# Shaping a minibinder for a Nocardia recombinase domain

The target is a Nocardia protein containing a resolvase/invertase-type recombinase catalytic domain. Its binding site includes a strand, the loop that follows it and neighboring helical surfaces.

Target sequence: MTFLALGYLRTDVSRQQREWDEARIRSLARRLGYDLADTIACDADDPVQVQRLMETVHELDVEAVIVPTADHFDEHTVPAELIKVTDVITVAPEQTFARWSTGALPRHD

Starting binder, 65 residues: MPEYLVELDGSYFLVEIRGDYIVVRRARRRDSRPVNSFPDLAEEDKEYVERTLRRLKRAWDAYEQ

Predicted structure:
Amino acid sequence: MTFLALGYLRTDVSRQQREWDEARIRSLARRLGYDLADTIACDADDPVQVQRLMETVHELDVEAVIVPTADHFDEHTVPAELIKVTDVITVAPEQTFARWSTGALPRHD
Amino acid sequence: MPEYLVELDGSYFLVEIRGDYIVVRRARRRDSRPVNSFPDLAEEDKEYVERTLRRLKRAWDAYEQ
Repeated sequence: MTFLALGYLRTDVSRQQREWDEARIRSLARRLGYDLADTIACDADDPVQVQRLMETVHELDVEAVIVPTADHFDEHTVPAELIKVTDVITVAPEQTFARWSTGALPRHD
Repeated sequence: MPEYLVELDGSYFLVEIRGDYIVVRRARRRDSRPVNSFPDLAEEDKEYVERTLRRLKRAWDAYEQ
């Protein structure tokens, strides 16, 4: 059984390490049992980068997004809105930001 | 946010609960007695954490087989 994943990086964060970052995303996907469909690379501080990523996540119905570090997101923080629609996995440190088991957020009013 | 050490089917996980999601690291082994706060969760939250960990373990164990 194979779970689908999508890689993500910002080229302005990876810079000269881009090929290495793509390689370690692929390696982690394999080690964690994910089939890596593609790695999306963004070139600038595009304020809609996360929105485009979420659209691709929905289109491909991926189980996880894998990034080199949280530095590839604004404020060095994995966005909660992304986690709502998919798990997010950082390579360094290796952590999984997991949505709840059904993909729905618990209600805690 | 409290961090929990959770054992599930012989695997150990370090879990931090952040309102809308959890942050999970796989722990291989601990040599010291863990501070385990898992029973401090409401039963519904515990069930959600366990279900999530089983989902993650299923993918991750396929690699180790």

All structures and binding outcomes here are computed predictions, not measurements.

At the start, the binder's third strand pairs with the target's strand through backbone hydrogen bonds to Thr96 and Ala98. The binder's helix runs from target Trp100, past Asp87 and Phe3, to Arg30 and Arg31. Each round edits the running best, initially the starting binder.

## Round 1

With Arg25→Tyr + Arg55→Tyr, is the binder predicted to become less sticky? Yes, far less.

Originally, binder Arg25 lies against target Gln95, while Arg55, on the binder's helix, forms a salt bridge with target Asp87. The variant has no reliable modeled placement. Tyrosine cannot supply that charge pairing, but either edit could be responsible.

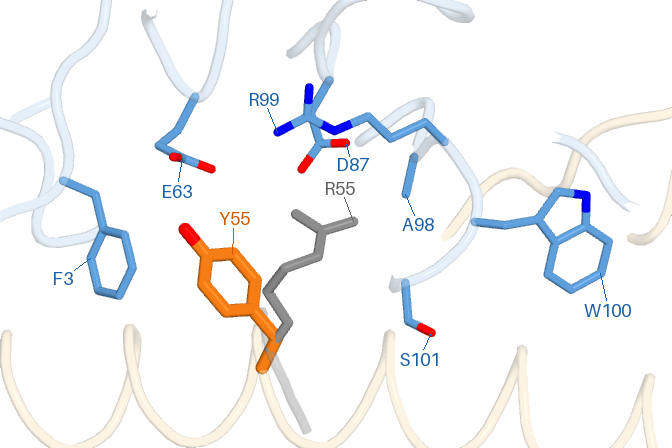
Arg55→Tyr laid onto the earlier pose, with the old side chain gray, the new one orange and target residues, including Asp87 and Arg99, blue. The close-ups each come from a single predicted structure, whose polar contacts are dashed; the description keeps to bonds found in a majority of the models.

## Round 2

Which is predicted to bind more strongly, Arg18→Glu + Val23→Ile or the running best? Neither; they look equivalent.

Binder loop residue Arg18 only grazes target Phe97, and glutamate finds no lasting partner. On the third strand, isoleucine keeps valine's contacts with target Gln95 and Phe97. New contacts elsewhere, including a hydrogen bond from binder Asp45 to target His108, bring no clear advantage, and neither edit is kept.

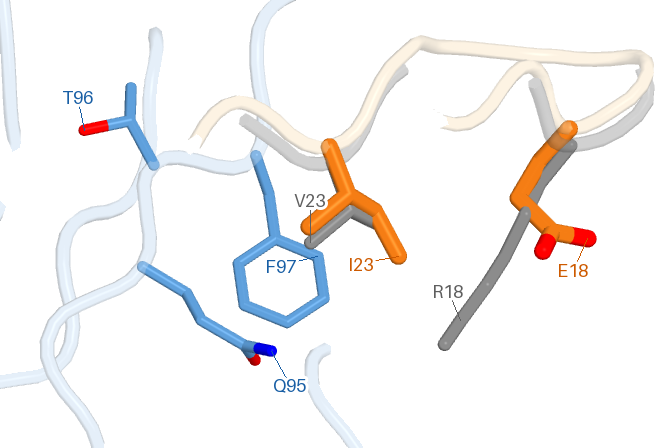
Arg18→Glu + Val23→Ile, with target Gln95, Thr96 and Phe97.

## Round 3

Is Val23→Ile alone predicted to be beneficial, detrimental or neutral? Neutral.

Both branched, nonpolar side chains rest on target Gln95 and Phe97. The extra carbon seems to fit without adding anything useful, so valine stays.

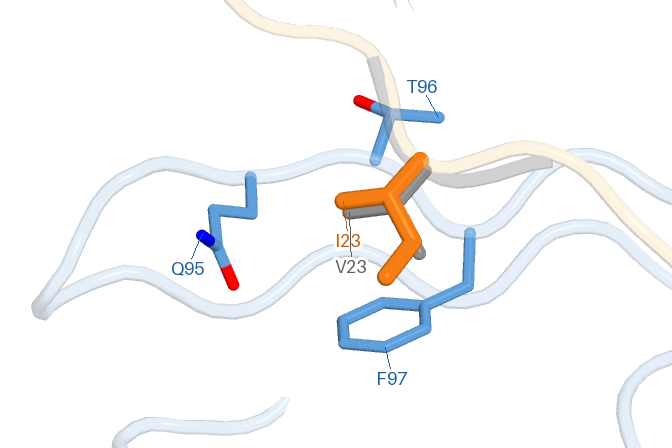
Val23→Ile beside target Gln95 and Phe97.

## Round 4

Is Val23→Thr + Leu56→Ile expected to bind more tightly or more loosely than the running best? Much more loosely.

Binder Val23 normally meets target Gln95 and Phe97, and helix residue Leu56 meets target Thr96. The variant cannot be positioned with confidence. Threonine puts a hydroxyl into a packing position, while isoleucine branches nearer the backbone and suits helices less well. Either might hurt.

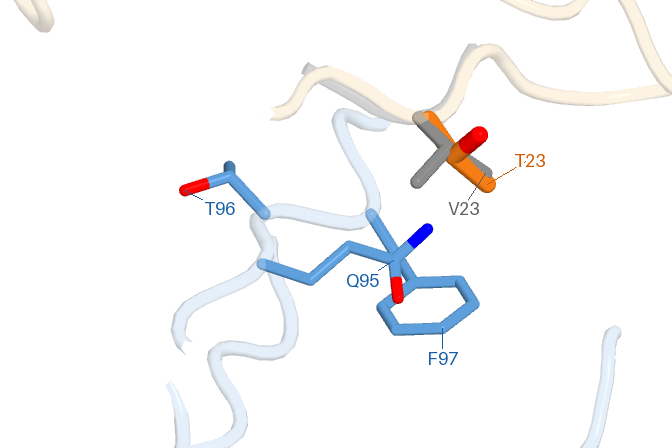
Val23→Thr, with target Gln95, Thr96 and Phe97.

## Round 5

Is the Tyr63→Trp variant predicted to be a stronger binder than the running best? No, weaker.

Near the end of the binder's helix, tyrosine lies across target Arg30 and Arg31; tryptophan keeps only Arg31. The binder shifts, and its Trp60 leaves target Leu32 while gaining a hydrogen bond to target Glu94. The larger ring may fit this surface poorly.

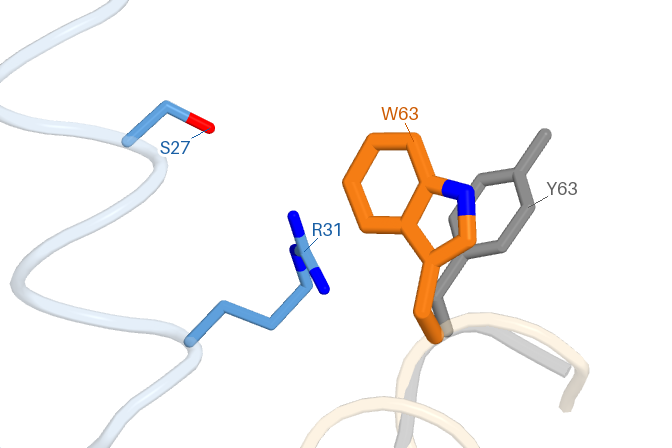
Tyr63→Trp near target Ser27 and Arg31, with the old binder laid onto the new pose.

## Round 6

If Arg55→Trp + Tyr63→Gln is made, is predicted binding stronger or weaker? Far weaker.

Tryptophan trades the salt bridge to target Asp87 for contact with target Phe3 and Tyr34. Glutamine hydrogen-bonds to the backbone of target Arg30 and Arg31 but packs only against Arg31. The binder moves and gains contacts with target Trp100. The lost charge pair is a plausible cause, though the edits are not separated.

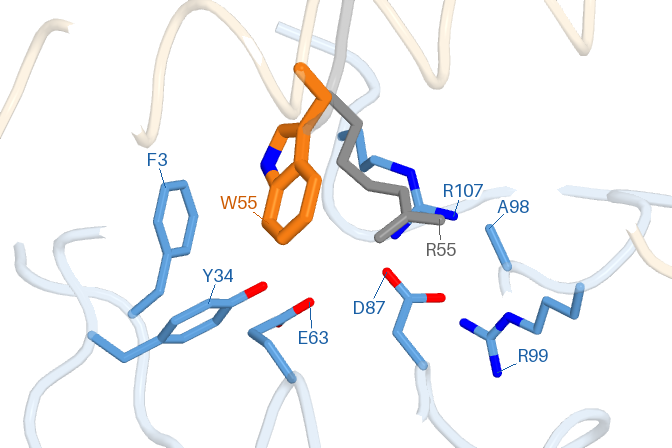
Arg55→Trp among target Phe3, Tyr34, Asp87 and Arg99.

## Round 7

Does Glu44→Asp + Tyr48→Arg make the modeled binder less sticky? No, stickier, and this becomes the running best.

Both positions lie on the binder's helix. Neither acid at 44 holds a steady target contact. Arginine at 48 rests on target Trp100, as tyrosine does, and binder Ala59 gains contact with target Tyr34. A positive charge against an aromatic ring can provide a cation–π attraction, which might explain the gain, but neither edit can be credited alone.

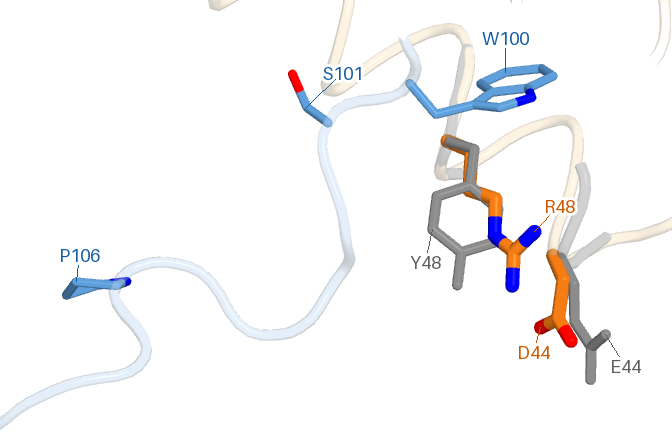
Glu44→Asp + Tyr48→Arg, with target Trp100, Ser101 and Pro106.

## Round 8

Between Thr52→Tyr and the running best, which has the stronger predicted binding? The running best, by a wide margin.

From the binder's helix, Thr52 hydrogen-bonds to the backbone of target Ser101. With tyrosine, no convincing bound arrangement emerges. Its hydroxyl sits much farther out, so the ring probably crowds the loop and forfeits that bond.

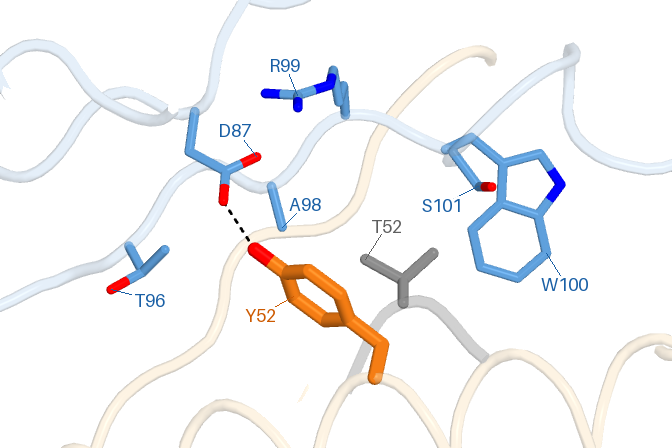
Thr52→Tyr, with target Ala98, Arg99, Trp100 and Ser101.

## Round 9

Does the prediction make Arg25→Lys beneficial, detrimental or neutral? Neutral.

Lysine preserves this strand position's positive charge and its packing against target Gln95, which may be why little changes. Binder Tyr63 picks up target Gly33, but the edit is not retained.

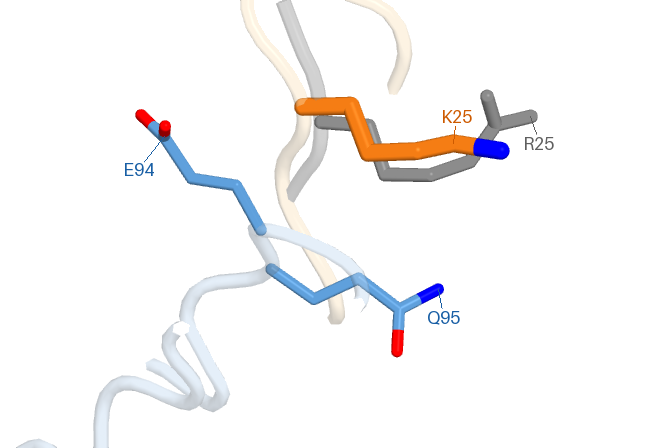
Arg25→Lys beside target Glu94 and Gln95.

## Round 10

Does Asp20→Glu + Arg55→Asn tighten or loosen predicted binding? It loosens it.

Binder loop position 20 merely brushes the target with either acid. In the running best, Arg55 pairs with target Asp87 and hydrogen-bonds to target Ser101 and the Arg99 backbone. Short, neutral asparagine hardly reaches Ser101, making it the likelier cause.

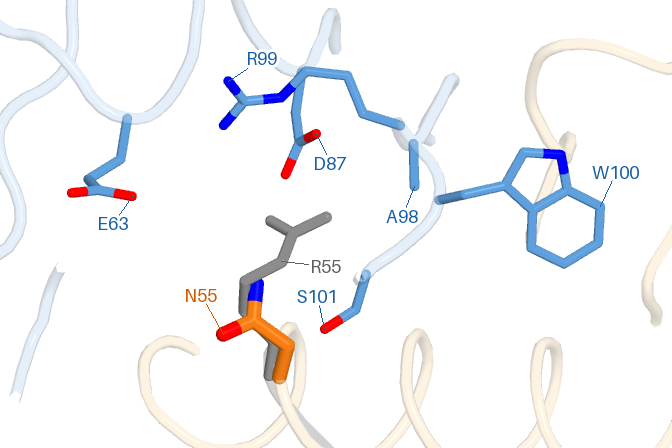
Arg55→Asn, with target Asp87, Arg99 and Ser101.

## Round 11

Is Ala59→Val expected to give a stronger binder than the running best? No, an equivalent one.

Both side chains reach from the helix to target Phe3 and Tyr34. Binder Arg55 gains a salt bridge with target Glu63, while binder Arg58 loses target Phe3. These changes may offset each other, and alanine stays.

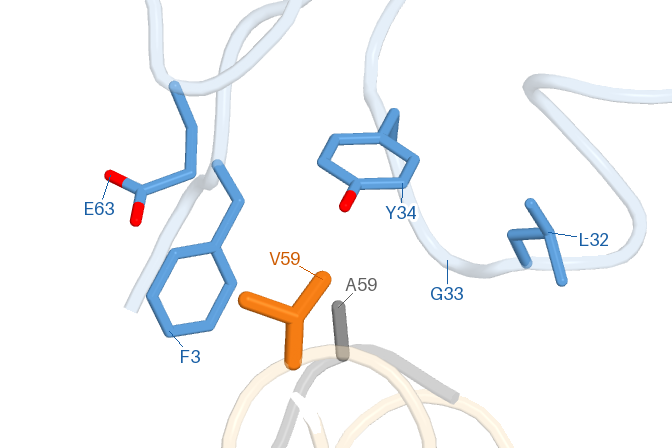
Ala59→Val near target Phe3, Tyr34 and Glu63.

## Round 12

If Val23→Ile is made on the current running best, is computed binding stronger or weaker? Neither; it is comparable.

Contacts with target Gln95 and Phe97 again persist. The position appears to accept either nonpolar residue, and valine remains.

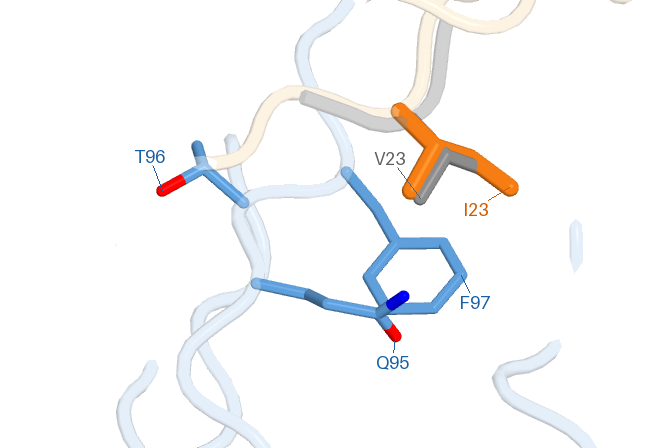
Val23→Ile alongside target Gln95, Thr96 and Phe97.

## Round 13

With Arg55→Phe, is the binder expected to be less sticky? Yes, much less.

Phenylalanine only skims target Phe3, Glu63 and Asp87. Arginine's salt bridge and hydrogen bonds disappear, and binder Arg51 stops packing against target Ser101. This single edit suggests that the site favors a long, positive hydrogen-bond donor, despite the like charge of target Arg99 nearby. That fits the earlier variants carrying tyrosine, tryptophan and asparagine here.

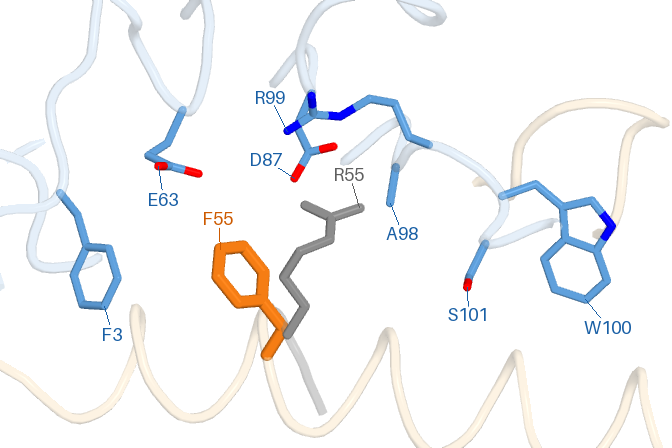
Arg55→Phe among target Phe3, Glu63, Asp87 and Arg99.

## Round 14

Which ranks higher for predicted binding, Leu56→Ala or the running best? The running best, by far.

Leucine packs against target Thr96 and Ala98, whereas alanine makes only a glancing contact with target Leu32. The binder shifts, gaining contacts with target Arg99 and Trp100 but losing the salt bridge from its Arg55 and the hydrogen bond from its Thr52. Leucine's bulk probably seats the helix so that these neighbors reach their partners.

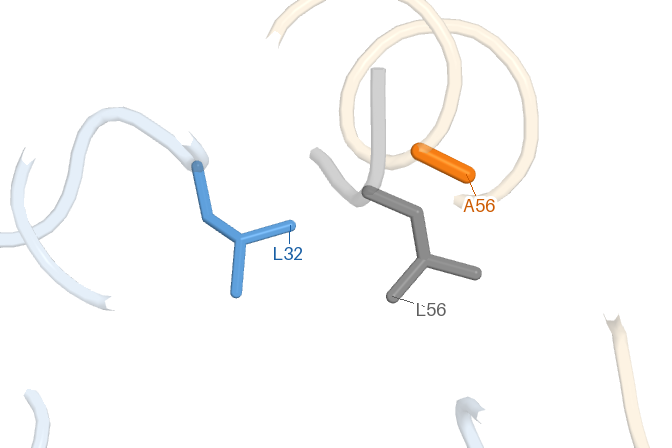
Leu56→Ala near target Leu32, with the old binder laid onto the new pose.

## Round 15

Is the computed effect of Arg26→Tyr beneficial, detrimental or neutral? Beneficial, and the edit joins the running best.

On the binder's third strand, arginine just grazes target Leu32, and tyrosine has no persistent target contact. Binder Tyr63 gains target Gly33, but that also happens in rounds 9 and 11 without benefit. The contacts do not explain this improvement.

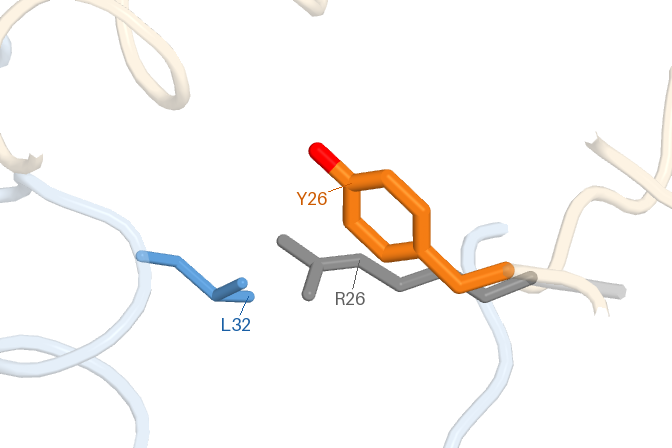
Arg26→Tyr, with target Leu32.

## Round 16

Is the Ile22→Leu variant predicted to hold the target more tightly or more loosely? More loosely.

Both residues make a backbone hydrogen bond with target Ala98 and lean on target Trp100. Elsewhere, binder Arg51 loses its hydrogen bond to the backbone of target Ser101. Isoleucine's shape and preference for strands may better support this region.

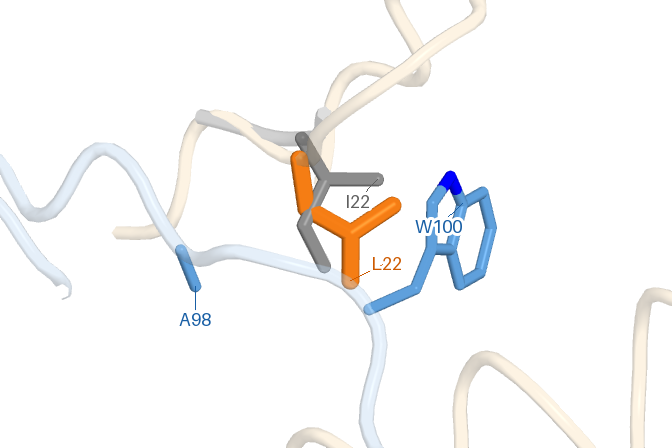
Ile22→Leu beside target Ala98 and Trp100.

## Round 17

Does Ala62→Ile give a stronger predicted binder than the running best? No, a weaker one.

Late in the binder's helix, alanine scarcely meets target Phe3, while isoleucine packs against it. The added contact does not explain the decline, though isoleucine's lower preference for helices could contribute.

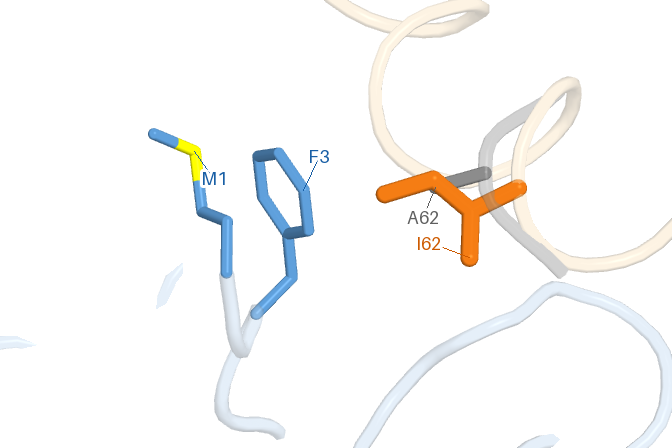
Ala62→Ile near target Met1 and Phe3.

## The overall best design

The best design carries Arg26→Tyr + Glu44→Asp + Tyr48→Arg. It is predicted to bind far better than the starting binder, with a confidently modeled interface.

Final sequence: MPEYLVELDGSYFLVEIRGDYIVVRYARRRDSRPVNSFPDLAEDDKERVERTLRRLKRAWDAYEQ

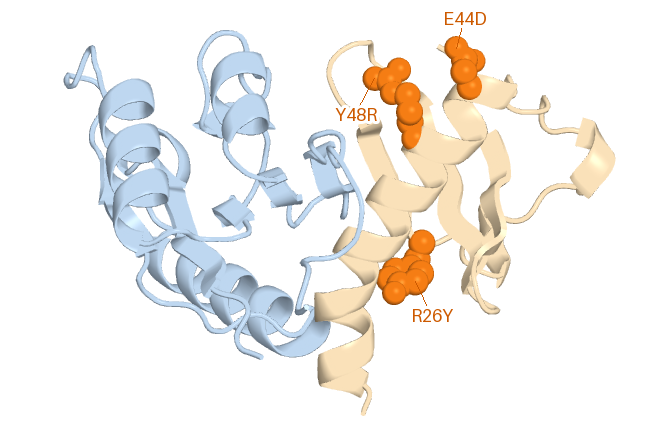
The final complex, with the target pale blue, the binder pale orange and side chains that differ from the start as orange spheres.

## What this target wants from a binder

The predictions favor a paired strand beside a closely seated helix. On the strand, binder Ile22 and Val24 bond to the target's backbone, and isoleucine is preferred over leucine at 22. Position 23 accepts valine or isoleucine against target Gln95 and Phe97, and position 25 accepts arginine or lysine.

On the helix, they favor positive Arg55 facing target Asp87, bulky nonpolar Leu56 over target Thr96 and Ala98, and small polar Thr52 beside target Ser101. Binder Trp60 covers target Leu32 and Tyr34, while binder Tyr63 lies on target Arg30 and Arg31. Arg48 against target Trp100 is favored together with binder Asp44, and binder Tyr26 helps for reasons that remain unclear.

The predictions argue against neutral or aromatic replacements at binder position 55, shrinking 56, placing a large ring at 52, and adding bulk at 62 or 63. They also disfavor Val23→Thr + Leu56→Ile as a pair.